A helical tyrosine, set among lysines, marked the binding site on the target, an archease domain-containing protein from Parvarchaeum. A 64-residue minibinder was mutated against this site, and each variant was compared with the running best. All structures and effects on binding were computed, and none was tested experimentally.

Target sequence: MERYILLKDEATADIAFIAYGKNVNQMFENAARAVYDIMINKNKVKGDIPIKFKVSSDSFESLLVKFINKILLYKDYKHIVIPMINVNIKEDYTLYCTAKGEKLTKLKDYFIADVKAVTMHELKIKKRKGLIECKVVLDI

Starting binder sequence: MALTKKQKEIKKLDKELDRLDKKLDRYAALGKKATPEEKAEAVKVLDRQPAVAWRYAEVAELPD

Backbone model:
């Protein structure tokens, strides 16, 4: 099972992906990996900066938006990208994230696109037999 | 009627989490328009938010 696939829109500057998981935690983790891979063209980065954060919402869709936007805050304000991420999502739509980040300055030569935001617009989560997927549109 | 020690701590931590999260929402909306002062504060809030969140989780697991 692929973690995600990229969807290119020839008409706009936006980029979309579909991320997959056997459960919601895995799907969120694979969505985060898609965001990282869009920005950084170097696969084998582990990072050594510990990162923790919490986000809460009232649905999986809005939680995913908040989760990705929190990842982007680390890039924008601390200049840290997150190649390694683990999440634990509770039934009340509270997400606890533990991760390892890497300074963007160490990855400057591999930085290929800047993700500015994610929106609720066109965001969809589908649950199928043994598979959860999300479609996400990123503002680049 | 009076709040227990645990309940008082949970209320305090919940208020602080809400305050920190509202600041982070503002910083997300500012993006490149953030002033140097706002950027410095955003870094502090990003560090503080998980400290408060994990303390909240720790306290929530204490007996009533």
């Amino acid at each position: 099972m692929e973690r995600y696939i990229l969807l290119k829109d020839e008409a706009t500057a936006d980029i979309a992906f579909i991320a997959y998981g056997k459960n919601v935690n895995q799907m969120f983790e694979n969505a985060a990996r898609a965001v990282y891979d869009i920005m950084i063209n170097k696969n084998k980065v582990k990072g050594d900066i510990p990162i923790k954060f919490k986000v809460s919402s009232d649905s999986f869709e809005s939680l995913l938006v908040k989760f990705i936007n929190k990842i982007l805050l680390y890039k924008d304000y601390k200049h840290i990208v997150i190649p390694m991420i683990n999440v634990n999502i509770k039934e009340d739509y509270t997400l606890y994230c533990t991760a390892k980040g890497e300074k963007l300055t160490k990855l400057k030569d591999y930085f290929i696109a800047d993700v500015k935001a994610v929106t609720m617009h066109e965001l969809k989560i589908k649950k199928r037999k043994g598979l959860i997927e999300c479609k996400v549109v990123l503002d680049i | 009627m009076a709040l227990t020690k645990k309940q008082k701590e949970i209320k305090k931590l919940d208020k602080e989490l809400d305050r920190l999260d509202k600041k982070l929402d503002r910083y997300a909306a500012l993006g490149k328009k953030a002033t140097p002062e706002e950027k410095a504060e955003a870094v502090k809030v990003l560090d503080r938010q998980p400290a408060v969140a994990w303390r909240y989780a720790e306290v929530a697991e204490l007996p009533d």

In the starting model, the binder's two helices lay against the target's helix around Y77 and the neighboring strands. All mutations below refer to the binder.

## Variant 1: D21N

D21N removed the charge from a first-helix aspartate that only grazed target K70. Predicted affinity decreased sharply, and the binder could not be placed reliably. So faint a contact did not explain the loss, although attraction to the lysine-rich surface may have mattered.

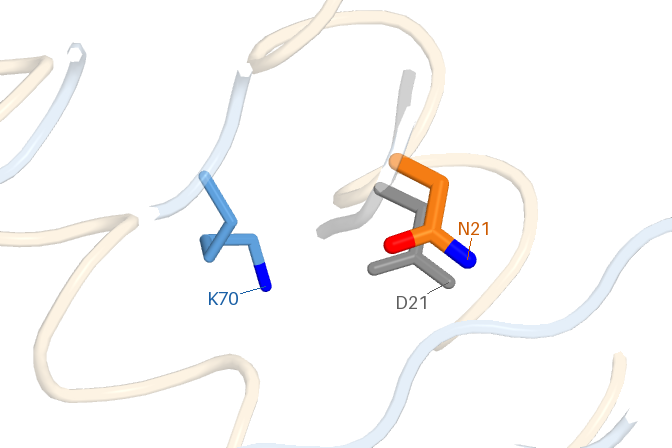
D21N near target K70, with the old side chain gray, the new one orange and target residues blue. Dashes in these pictures mark polar contacts in a single prediction; the text goes by what most predictions agree on, which may be fewer bonds.

## Variant 2: D21V and A53V

D21V replaced the same aspartate, while A53V enlarged a second-helix alanine resting on target K54. The pair caused a large decrease in predicted affinity and left the binding mode uncertain. Lost charge, added bulk or both could have been responsible.

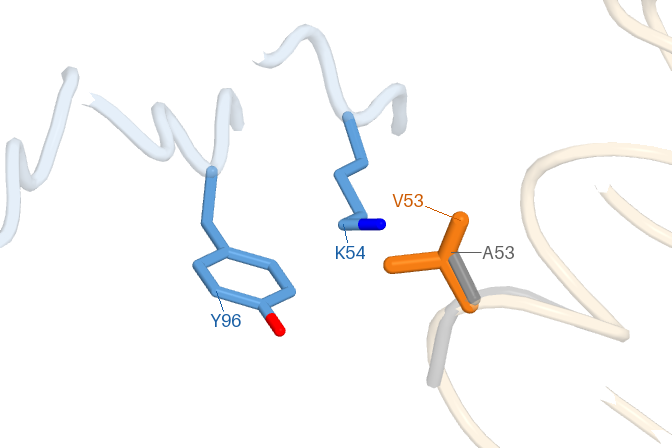
A53V, overlaid on the earlier design's pose, with target K54 and Y96.

## Variant 3: A28K and A34M

A28K altered a first-helix contact with target L73, and A34M a loop contact with target Y77. Predicted affinity decreased steeply, with no dependable complex. The longer side chains may have crowded the interface, and the lysine added positive charge near a basic surface.

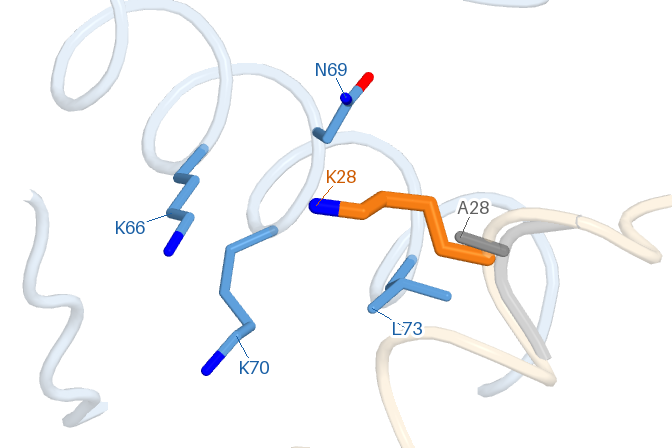
A28K, overlaid on the earlier design's pose, with target K66, N69, K70 and L73.

## Variant 4: Q49E and L62M

Q49E changed a second-helix glutamine hydrogen-bonded to the backbone of target K54, and L62M changed a tail residue with no steady target contact. Predicted affinity increased, making this the running best.

E49 lay against target F53 and formed a salt bridge with K70, while M62 stayed free of the target. Binder D14 and D18 gained salt bridges to target K54, though binder P50, A53 and W54 each lost a strand contact. Better charge pairing was a plausible cause, but neither mutation was tested alone.

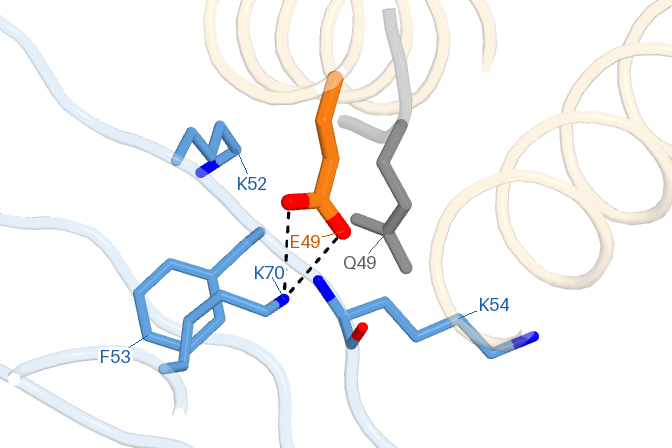
Q49E with target K52, F53, K54 and K70.

## Variant 5: D14W and A53Y

D14W replaced a first-helix aspartate paired with target K54, and A53Y replaced an alanine now touching target K52. A large decrease in predicted affinity followed, and no credible pose emerged. The variant gave up a salt bridge, and its aromatic rings may not have fitted against the strands.

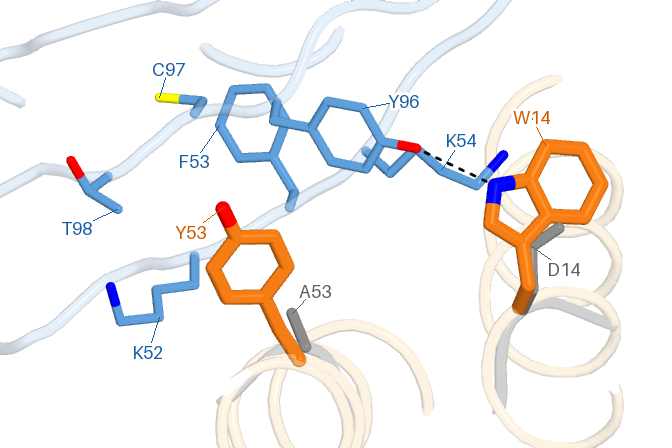
D14W and A53Y with target K52, F53, K54 and Y96.

## Variant 6: D21L

In the running best, D21 touched target V55, hydrogen-bonded to the S56 backbone and formed a salt bridge with K66. With D21L, predicted affinity decreased greatly and the binder's placement became unreliable. Leucine could supply neither polar interaction, which probably explained the loss.

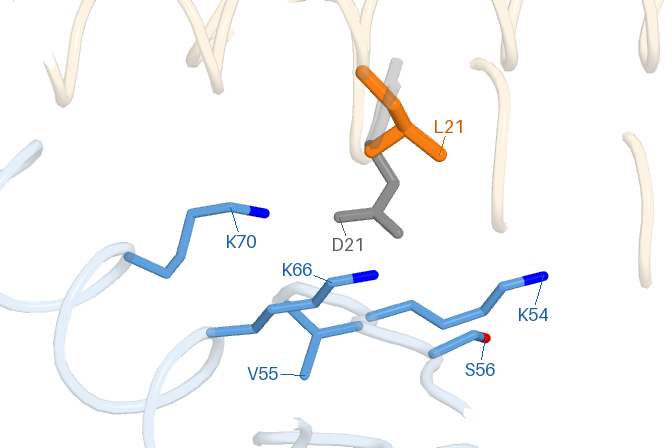
D21L with target V55, S56 and K66.

## Variant 7: D18E and E49L

D18E lengthened a first-helix partner of target K54, and E49L replaced the glutamate contacting target F53 and K70. Predicted affinity decreased sharply, leaving no trustworthy pose. Leucine could not pair with the lysine's charge, but altered reach at position 18 may also have contributed.

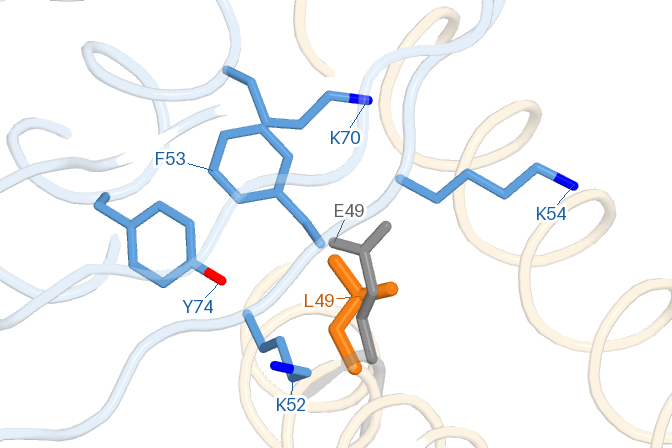
E49L with target F53, K54 and K70.

## Variant 8: E49Y

E49Y alone put an aromatic ring in place of the glutamate beside target F53 and K70. The decrease in predicted affinity was large, and the complex was poorly defined. This position appeared to need a slimmer polar side chain able to engage the lysine.

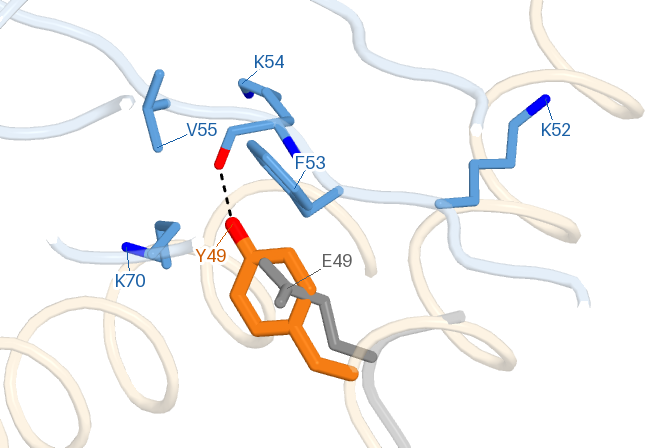
E49Y with target F53, K54 and K70.

## Variant 9: D21Q

D21Q put a longer, neutral amide at the position contacting target V55, S56 and K66. Predicted affinity decreased. Q21 kept the V55 contact but lost the hydrogen bond and salt bridge, suggesting that polarity alone could not replace the short carboxylate.

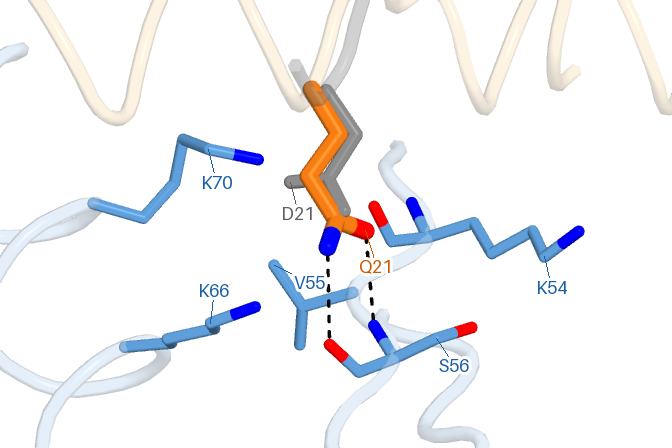
D21Q with target V55, S56 and K66.

## Variant 10: A53I

A53I introduced a branched side chain where alanine met target K52. Predicted affinity decreased substantially. I53 touched target K52, F53 and K54, but binder D18 lost its salt bridge, and binder D21 and W54 lost contacts with target V55 and K52, respectively. The extra bulk probably displaced the binder from the strand.

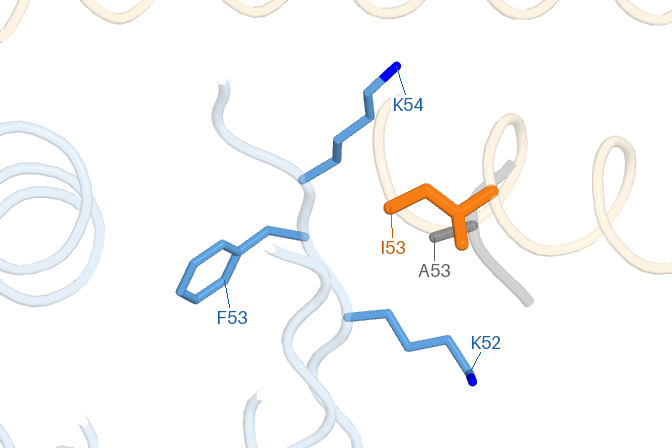
A53I with target K52, F53 and K54.

## Variant 11: P50H

P50H replaced a second-helix proline that only brushed target K52 and Y74. Predicted affinity increased, and the mutation joined the running best.

H50 rested against target P50 and I51 and hydrogen-bonded to the K52 backbone. Binder D14 and Y56 also gained contacts with target Y96. Histidine probably suited the strand edge by offering both a flat ring and a polar group, and removing proline may have eased strain in the helix.

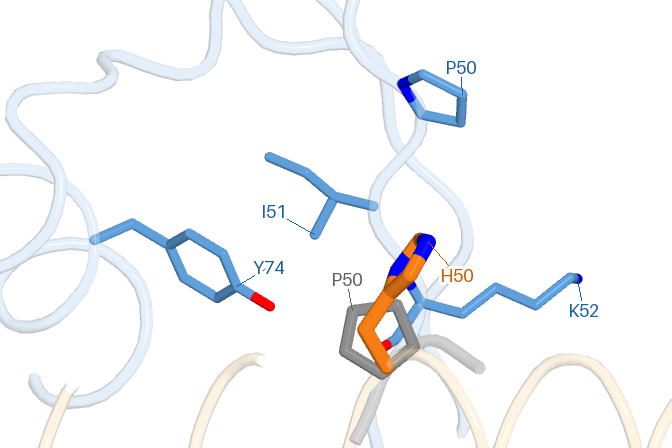
Binder P50H with target P50, I51, K52 and Y74.

## Variant 12: E49Q and A57S

E49Q restored the original glutamine beside target F53 and K70, while A57S added a hydroxyl to a second-helix residue touching target K52. The pair brought an increase in predicted affinity and became the running best.

Q49 kept the F53 contact and hydrogen-bonded to both target K70 and the K54 backbone, while S57 hydrogen-bonded to target K52. Binder K32 and L46 also reached target K116 and K70, respectively. The hydrogen bonds may have outweighed the lost salt bridge, although the two mutations' contributions could not be separated.

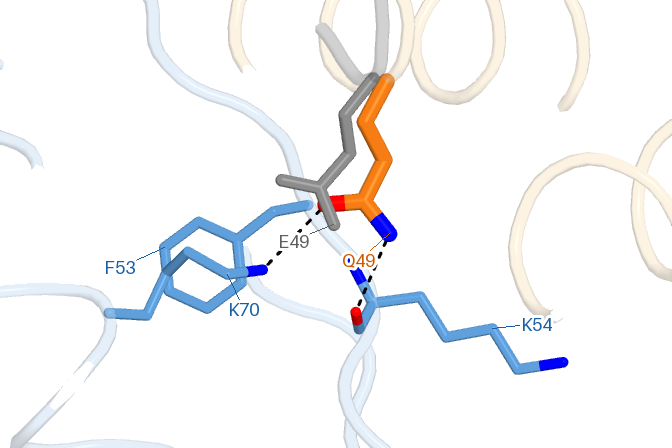
E49Q with target F53, K54 and K70.

## Variant 13: D18Q and L46Q

D18Q neutralized a partner of target K54, and L46Q replaced a second-helix leucine nestled against target K70, Y74 and K78. Predicted affinity decreased sharply. Q18 scarcely reached K54, and Q46 retained only the K78 contact. Weaker charge pairing and poorer hydrophobic contact were both plausible causes.

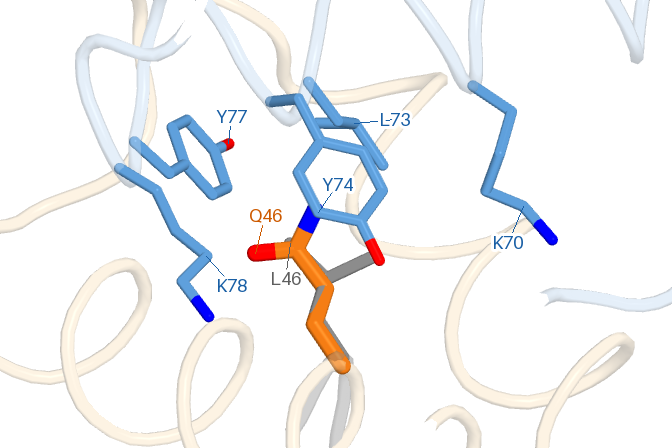
L46Q with target K70, Y74 and K78.

## Variant 14: A34E and Y56L

A34E changed a loop alanine now only skimming target Y77, and Y56L changed a second-helix tyrosine lying against target Y96. The result was a large decrease in predicted affinity. E34 hydrogen-bonded to Y77, but L56 almost lost Y96, and binder D21 let go of target V55 and S56. These losses apparently outweighed the new bond.

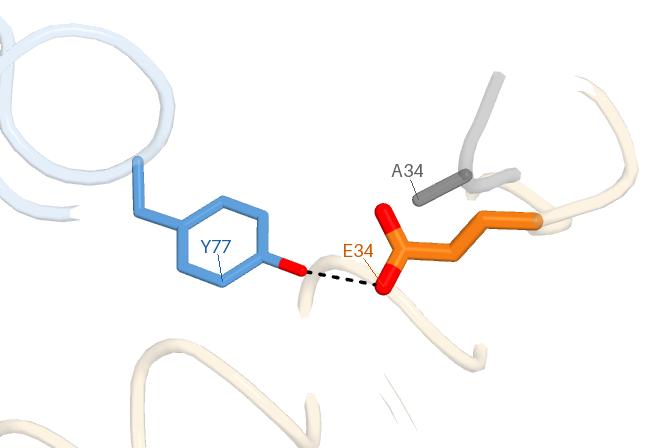
A34E with target Y77.

## Variant 15: D14E and A34K

D14E lengthened the aspartate bonded to target K54 and Y96, while A34K altered the loop position near target Y77. Predicted affinity decreased steeply. E14 kept the Y96 hydrogen bond but lost the salt bridge. K34 touched Y77, yet binder G31 and K32 lost their bonds to target Y77 and D76, respectively. Either disturbance could have caused the decrease.

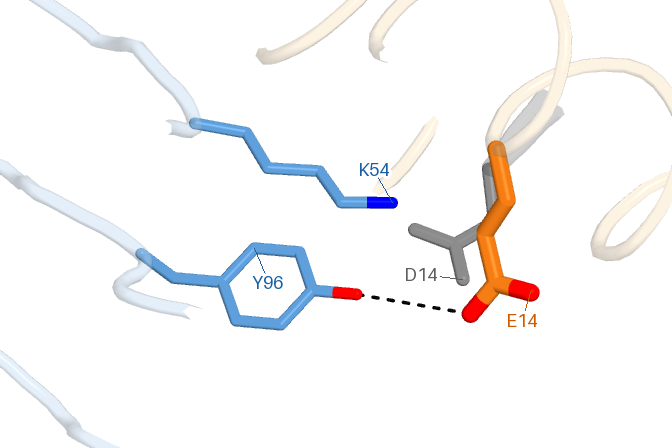
D14E with target K54 and Y96.

## Variant 16: D21S

D21S shortened and neutralized the residue contacting target V55, S56 and K66. Predicted affinity decreased. S21 hydrogen-bonded to the backbone of target K54 instead, and binder Y27, K32 and L46 each lost a contact. As with the other replacements here, the missing carboxylate was the likely reason.

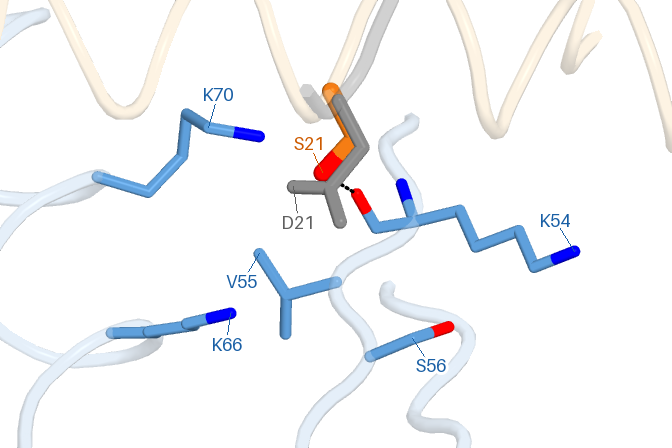
D21S with target K54, V55, S56 and K66.

## Variant 17: L24K and K39L

L24K changed a first-helix leucine touching target K70, and K39L changed a second-helix lysine lying along target Y77. Predicted affinity decreased greatly, and the binder found no well-defined position. Repulsion between K24 and target K70 was plausible, though K39L may also have contributed.

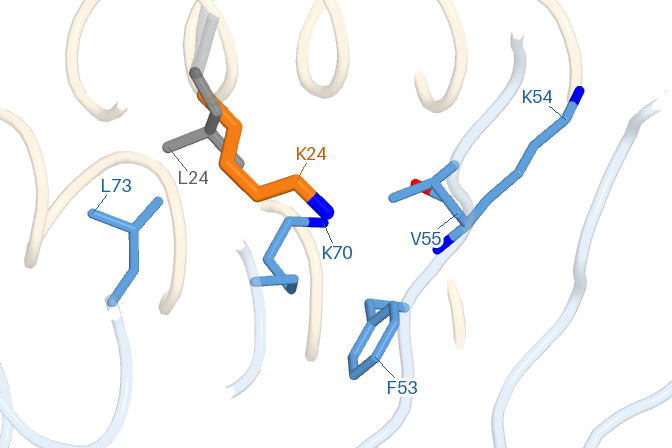
L24K, overlaid on the earlier design's pose, with target K54, K70 and L73.

## What the predictions favored

Variant 12 was the best overall, carrying P50H, A57S and L62M relative to the start. Its interface was modeled with confidence, and its predicted affinity was far higher than that of the starting design.

Final binder sequence: MALTKKQKEIKKLDKELDRLDKKLDRYAALGKKATPEEKAEAVKVLDRQHAVAWRYSEVAEMPD

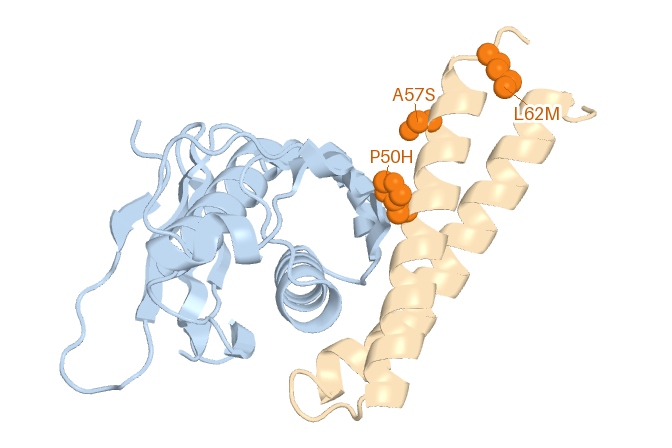
The final complex, with the target pale blue, the binder pale orange and side chains differing from the start as orange spheres.

The predictions favored aspartates at binder positions 14, 18 and 21, facing target K54 and K66, with the clearest evidence at 21. Along the target strand, they favored glutamine at binder position 49 (glutamate was also accommodated), histidine at 50, a small alanine at 53 and serine at 57. Binder L24 and L46 supplied nonpolar contact with the target helix, Y27, K39, A42 and V43 surrounded target Y77, and binder Y56 met target Y96.

The models argued against neutralizing binder D21, enlarging A53 or placing a bulky hydrophobic residue at 49. Paired mutations also cautioned, less conclusively, against lengthening D14, D18 or A34 and against adding lysines opposite this already basic surface.